The target is protein/nucleic acid deglycase DJ-1 from Anaeramoeba flamelloides.

Target sequence: MSKKAFILLAEGFEDVEAMTPLDVLNRAGVDVKTVSITESYEVVSTSKMTYKTHLLLKDVLEEEIQLLVLPGGMPGTTNIAASEMCVDYIKAIHKKGILIAAICAAPGYVLAEACGLLKGVKACGYPGTEVKIKENGGIPLEEPVVVDKNFITSRSPGTAMIFAYTIVKEFVSEEKAKELKGGMLMNF

Starting minibinder sequence: DAFDLLDEVDEDDLTEEERDALYLLDQMRAYYQDSDNEKAKRLAQRYIAEFYREAQARAAEERRRQ

The predicted pose of the binder on its target:
């Protein structure tokens, strides 16, 4: 049976950071769905593209998943952090020990500050936002991707591919990750 | 208005890391400046104000050491 994953999409999400893990996880055989945090299936990205998501978060709060992915983007990250429903959902997912992957501004502003989940956790994020990791008890590292405890964190659209690779490695297998790295000509 | 603080930044005084963060904060300002989502707008304003204060303090400390 396929493992199930959600990618949360807020207004102003970063296209590359969301679509890269969506594409790579699909190739890995993961049952991955995009999930709007709003009342609408239509979500506008930072590139001003309108995406129709698979689901609405309000409709699937009780659905079992094994991976949650938080893309970055401004204002996408701020819209997640300001949503009581999203913050409560992320905390509930963490309490279940479910793997959480976050990129760019999301590790600092969402996981560390809004949710308080990175205490004692090694993590990274977009340069200049990593201060939020440290201020909230986390351990910021200057690495393109960091795996620690049940968290995978990464830095930017430019690290989105290694972020997705690492998610597949941790969530599916190292063998599948290497297969995709070769097949997609990942450059790292 | 905290959004206006981004206009007070001298980019030549910023580190490369701070210039990268400024890029994201500018995108945030562009979106929220006229937004009716007051909670998210206030959060965005707080992030900008914190960035400004920290960048000012770092730059002032560096000038003191020269």
């Amino acid at each position: 049976m396929s493992k199930k994953a959600f990618i949360l999409l807020a207004e102003g999400f970063e296209d590359v950071e969301a679509m890269t893990p969506l594409d790579v996880l699909n190739r890995a055989g993961v049952d991955v769905k995009t999930v709007s945090i709003t009342e609408s299936y239509e979500v506008v990205s930072t590139s001003k593209m309108t995406y129709k998501t698979h689901l609405l978060l309000k409709d699937v709060l009780e659905e079992e998943i094994q991976l949650l992915v938080l893309p970055g983007g401004m204002p996408g990250t701020t819209n997640i952090a300001a949503s009581e429903m999203c913050v409560d959902y992320i905390k509930a997912i963490h309490k279940k020990g479910i793997l959480i992957a976050a990129i760019c501004a999301a590790p600092g502003y969402v996981l560390a500050e809004a949710c308080g989940l990175l205490k004692g956790v090694k993590a990274c994020g977009y340069p200049g936002t990593e201060v939020k990791i440290k201020e909230n008890g986390g351990i910021p590292l200057e690495e393109p991707v960091v795996v620690d405890k049940n968290f995978i964190t990464s830095r930017s659209p430019g690290t989105a591919m290694i972020f997705a690779y690492t998610i597949v490695k941790e969530f599916v297998s190292e063998e599948k990750a290497k297969e995709l790295k070769g097949g997609m000509l990942m450059n790292f | 208005d905290a959004f206006d603080l981004l206009d007070e930044v001298d980019e030549d005084d910023l580190t490369e890391e701070e210039r990268d963060a400024l890029y994201l904060l500018d995108q945030m300002r562009a979106y929220y400046q006229d937004s009716d989502n007051e909670k998210a707008k206030r959060l965005a304003q707080r992030y900008i104000a914190e960035f400004y204060r920290e960048a000012q303090a770092r730059a002032a400390e560096e000038r003191r050491r020269q």

All structures and binding effects here come from computation, not experiment.

## Step 1: E54V

The predicted effect of E54V on binding is essentially null. In the binder's third helix, E54 lies near the target's E135, another acid. Valine removes that like-charge pairing but makes no lasting contact, so relieving repulsion alone seems insufficient. The starting design remains the baseline.

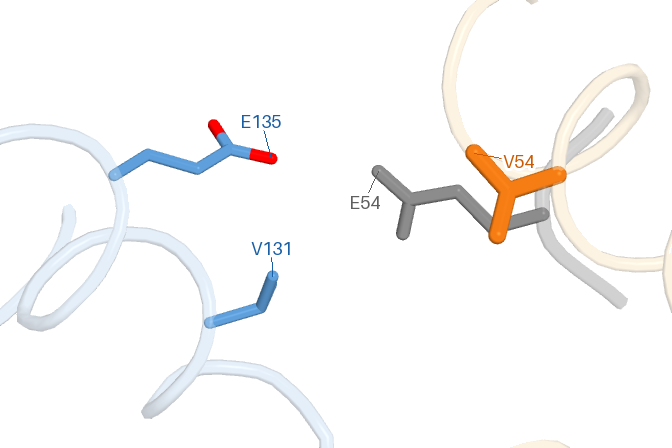
E54V, with the old side chain in gray, the new one in orange, and target residues V131 and E135 in blue. Only one of the repeated predictions is pictured each time, with dashes for its possible hydrogen bonds; the text goes by what most predictions agree on, which may be fewer bonds.

## Step 2: N37E and E54R

Carrying N37E and E54R, the design is predicted to bind far more strongly. Binder loop position 37 only grazes target N79, before and after. The new R54 rests against target V131 and forms a salt bridge with E135, despite the positive K132 nearby. Elsewhere, binder Y47 gains contact with target T78 but loses its hydrogen bond to E113. The bridge plausibly explains the gain, though this step cannot separate the substitutions. Both enter the baseline.

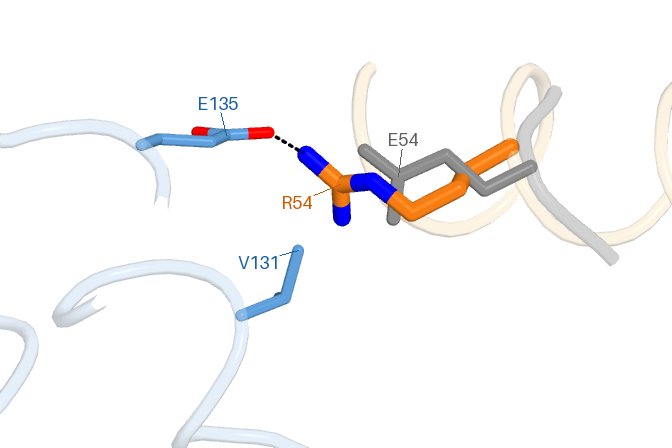
E54R beside target residues V131 and E135.

## Step 3: Q27E

In terms of predicted binding, Q27E is a setback. In the binder's second helix, either side chain only brushes target M74 and P75, so the contacts do not explain the loss. A charge may be unwelcome beside these nonpolar residues. The baseline keeps Q27.

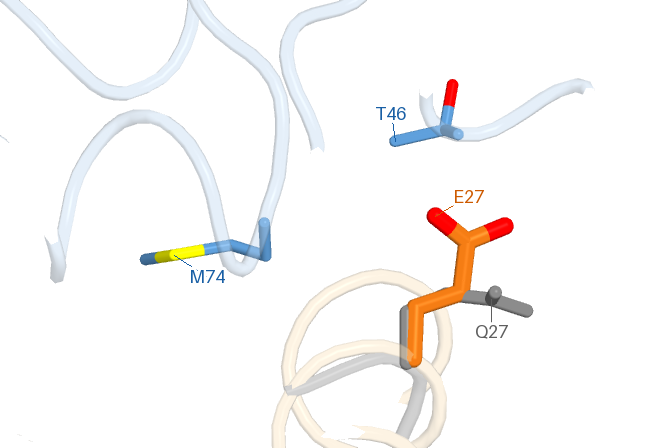
Q27E with target residues T46 and M74.

## Step 4: Y47I

Modelled binding with Y47I worsens sharply. From the binder's third helix, Y47 lies against target T78 and Y109; with isoleucine, the binder cannot be placed reliably. A shorter, branched side chain probably cannot span the surface the ring covers. Y47 stays.

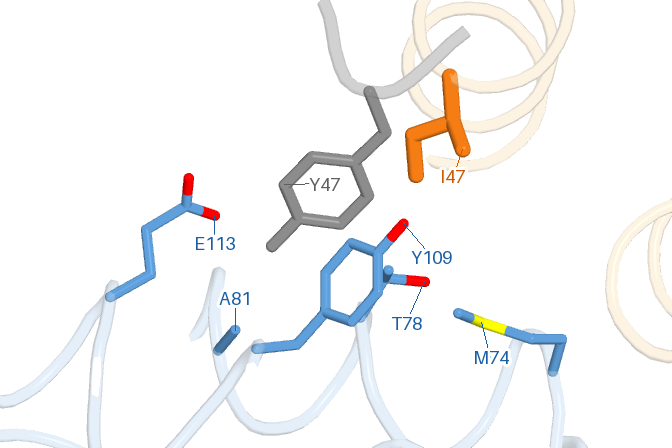
Y47I among target residues M74, T78, A81, Y109 and E113.

## Step 5: Y32W and E50K

Built from the baseline, the variant with Y32W and E50K is predicted to be much the weaker binder. Binder Y32 ordinarily touches target P75 and T78 and hydrogen-bonds to N79, while binder E50 pairs with target K132. The variant has no dependable docking position. Tryptophan may fit poorly and lysine may repel K132, but their shares of the loss are unknown. Neither is kept.

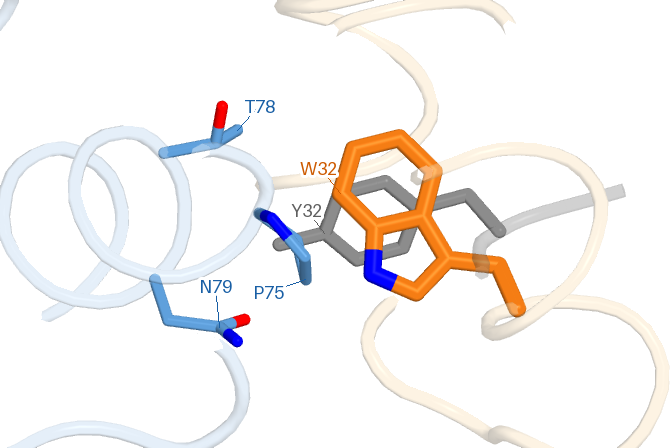
Y32W, overlaid on the earlier design's pose, with target residues P75, T78 and N79.

## Step 6: E17D

Our model suggests that E17D enhances recognition of the target. In the binder's second helix, both acids sit against target P127 and near the negative E142, so the contacts offer no clear explanation. Aspartate, shorter by a methylene, may simply fit this loop better. D17 joins the baseline.

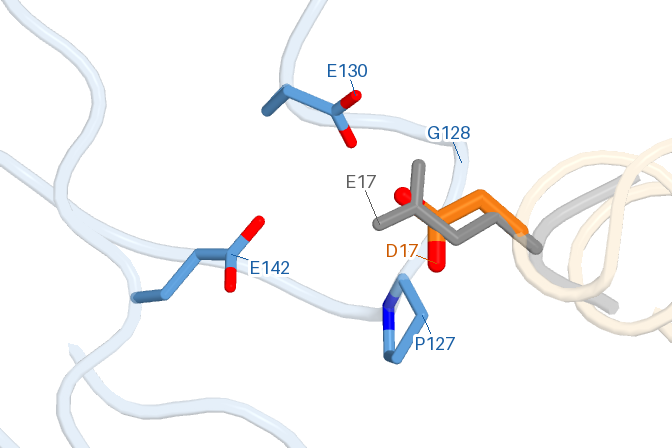
E17D with target residues P127, G128, E130 and E142.

## Step 7: A44Y

The computed effect of A44Y on binding is strongly unfavorable. In the binder's third helix, A44 just reaches target T78, whereas tyrosine finds no stable partner. Binder Y32, K39 and L43 lose contacts with target T78, A82 and A81, respectively, while binder Y31 gains hydrogen bonds to target E11 and the G12 backbone. The added bulk appears to shift the binder. A44 stays.

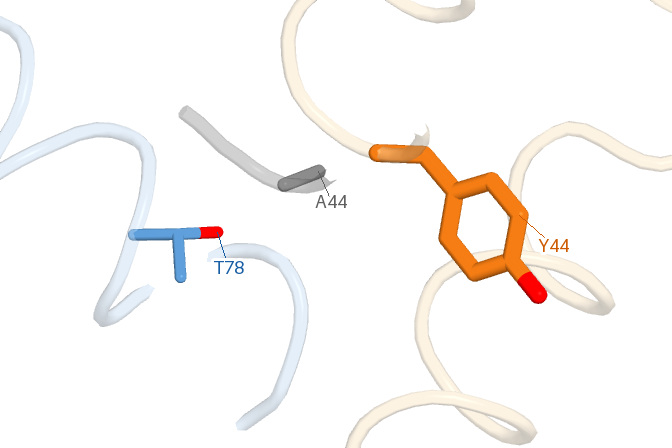
A44Y beside target residue T78.

## Step 8: Y32L

With Y32L, the design is expected to bind far more weakly than the baseline. Leucine still touches target P75 but gives up T78 and the hydrogen bond to N79. Other contacts rearrange: binder Y31 reaches target G12, and binder D17 leaves target P127. This site seems to need tyrosine's reach and hydroxyl, so Y32 is retained.

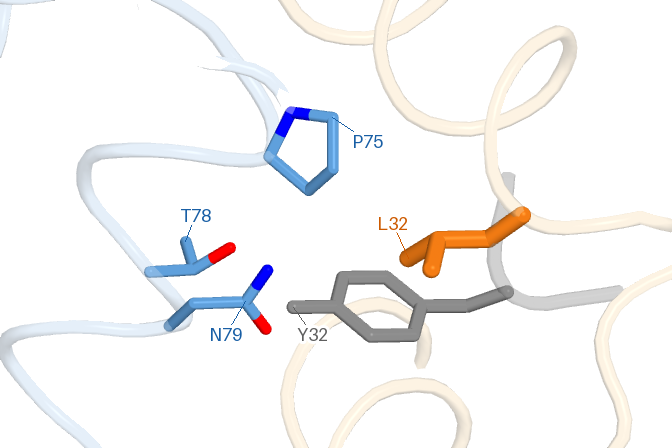
Y32L with target residues P75, T78 and N79.

## Step 9: A44L

For predicted binding, A44L is a large loss. Alanine's light touch on target T78 gives way to a complex with no trustworthy arrangement. Since both leucine and tyrosine fare badly, binder position 44 probably has room only for something small. The baseline is unchanged.

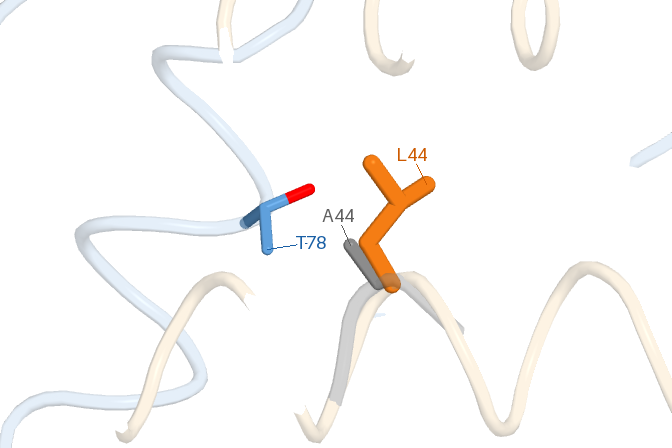
A44L beside target residue T78.

## Step 10: R46K

Computed binding with R46K holds. In the binder's third helix, lysine preserves arginine's salt bridge to target E113 and avoids its closeness to K132, although binder Y47 loses a contact with target M74. Positive charge seems to matter more than the group supplying it. The baseline keeps R46.

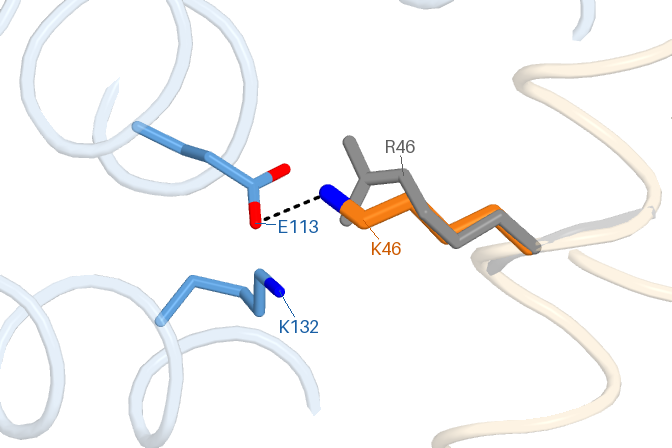
R46K with target residues E113 and K132.

## Step 11: R46T and Y47F

The variant combining R46T and Y47F is modelled as a far weaker binder. In the baseline, binder R46 bridges to target E113, and binder Y47 covers target M74, T78 and Y109. The variant's placement is uncertain. Losing the charge, the hydroxyl or both could be responsible, and neither substitution is carried forward.

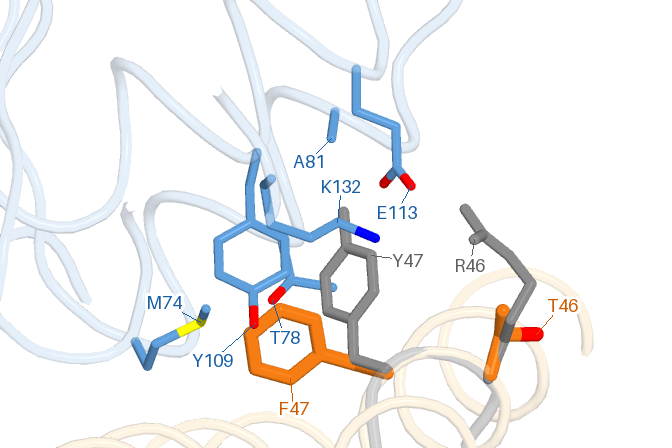
R46T and Y47F, overlaid on the earlier design's pose, with target residues M74, T78, A81, Y109, E113 and K132.

## Step 12: R53E

The model suggests that R53E improves recognition of the target. Neither side chain at this position in the binder's third helix makes a persistent target contact, leaving the gain unexplained. The reversed charge might act at longer range or stabilize the helix among nearby arginines. E53 enters the baseline.

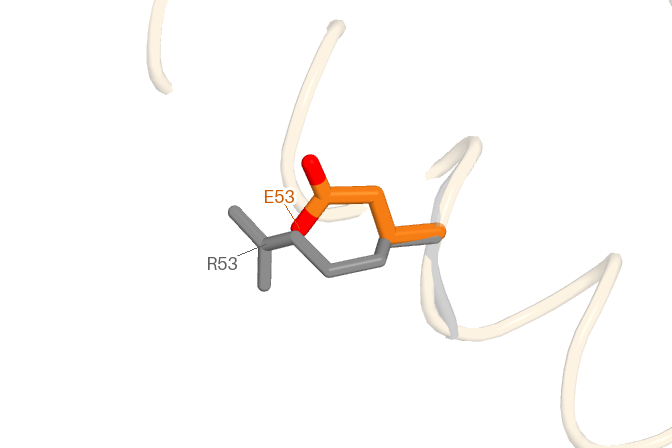
R53E, with no target residue close enough to be drawn.

## Step 13: E50A

The predicted effect of E50A on binding is highly unfavorable. Binder E50 forms a salt bridge with target K132, which alanine scarcely reaches. That attraction apparently outweighs the cost of placing an acid near target E113. E50 stays.

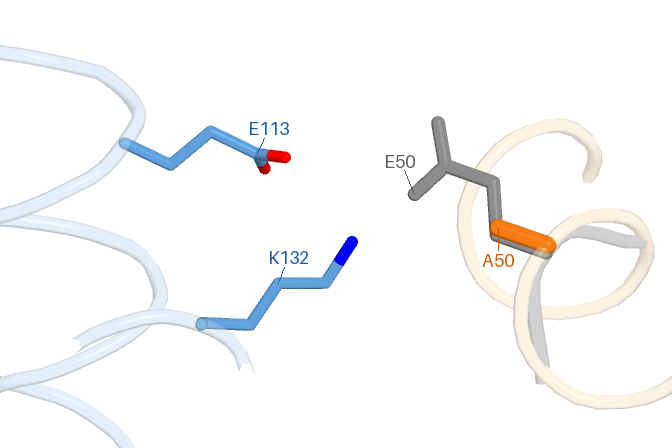
E50A with target residues E113 and K132.

## Step 14: K39A and Y47F

Carrying K39A and Y47F, the design is expected to bind much more weakly. Binder K39 hydrogen-bonds to the target's A82 backbone and pairs with its E84; alanine does neither. Binder F47 keeps target T78 and Y109 but loses M74, and binder Y32 and L43 both slip off target T78. Either substitution could drive the loss, and neither is kept.

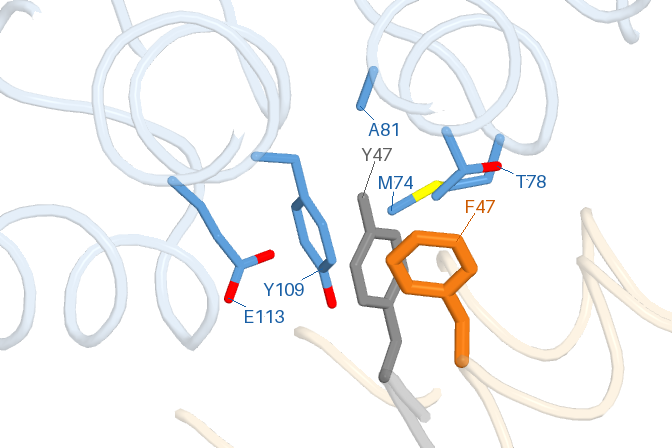
Y47F among target residues M74, T78, A81, Y109 and E113.

## Step 15: D20H

In terms of modelled binding, D20H is neither a gain nor a loss. From the binder's second helix, both residues lean on target Y126 and P127, suggesting that this contact depends little on negative charge. The baseline retains D20.

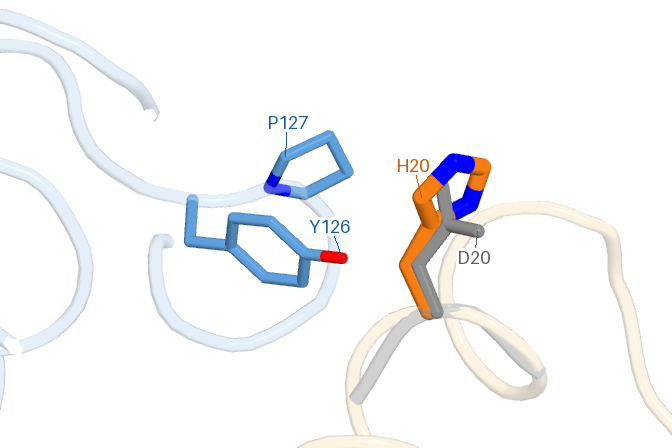
D20H with target residues Y126 and P127.

## Step 16: Y31K

Predicted binding with Y31K worsens greatly. Binder Y31 rests on target P75, and with lysine no convincing bound arrangement emerges. Aromatic rings stack well against proline, a fit that a flexible, charged chain probably cannot reproduce. Y31 stays.

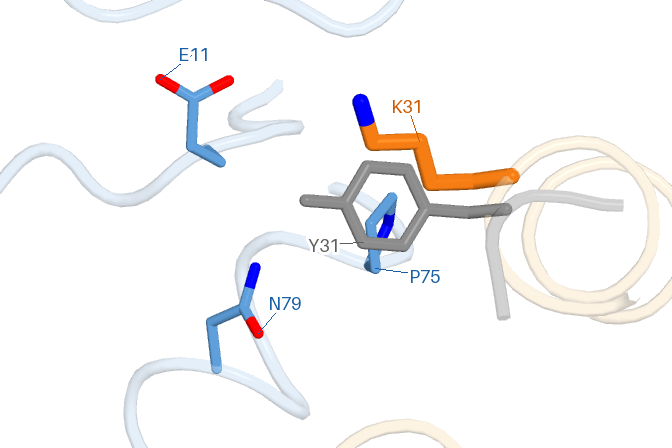
Y31K with target residues E11, P75 and N79.

## Step 17: R54E

Made from the baseline, the R54E variant is predicted to be by far the weaker binder. Binder R54 contacts target V131 and bridges to E135; with glutamate, the binder has no reliable placement, plausibly because attraction becomes repulsion. This isolated reversal supports arginine's part in the gain at step 2. R54 stays.

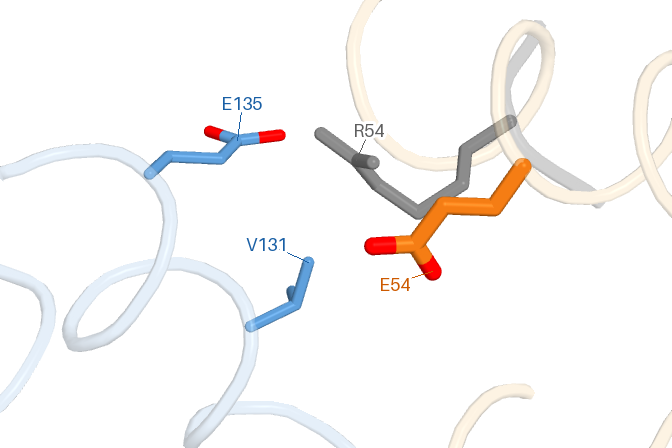
R54E, overlaid on the earlier design's pose, with target residues V131 and E135.

## What the target wants

The best design carries E17D, N37E, R53E and E54R. It is predicted to bind far better than the start, with a confidently modelled interface.

Final sequence: DAFDLLDEVDEDDLTEDERDALYLLDQMRAYYQDSDEEKAKRLAQRYIAEFYERAQARAAEERRRQ

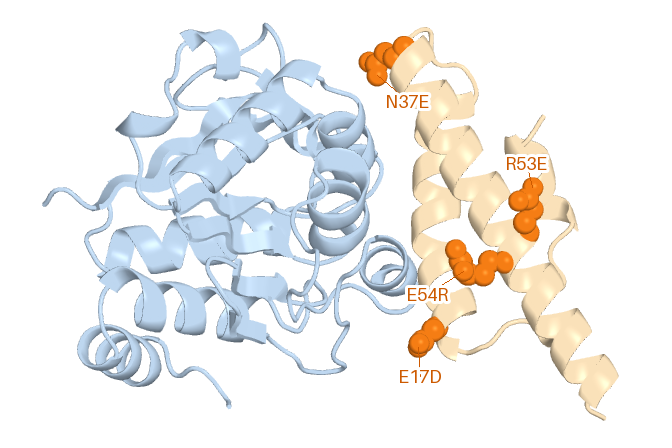
The final complex, with the target in pale blue, the binder in pale orange, and side chains that differ from the start as orange spheres.

The predictions favor an aromatic center on the binder: Y31 against target P75, Y32 hydrogen-bonded to target N79, and Y47 across target M74, T78 and Y109. Whether Y47 needs its hydroxyl remains open, since Y47F never appears alone. Binder L24, M28 and L43 add nonpolar contacts but are untested.

Along the binder's third helix, the predictions favor complementary charges: arginine or lysine at 46 for target E113, glutamate at 50 for target K132, and arginine at 54 for target E135. Binder K39 pairs with target E84, though its contribution is not isolated. Binder D17 and E53 are also preferred, for reasons the contacts do not reveal, while position 20 accepts aspartate or histidine.

On the binder, the predictions argue against bulk at 44, glutamate at 27 or 54, loss of the acid at 50, and nonaromatic replacements for the central tyrosines.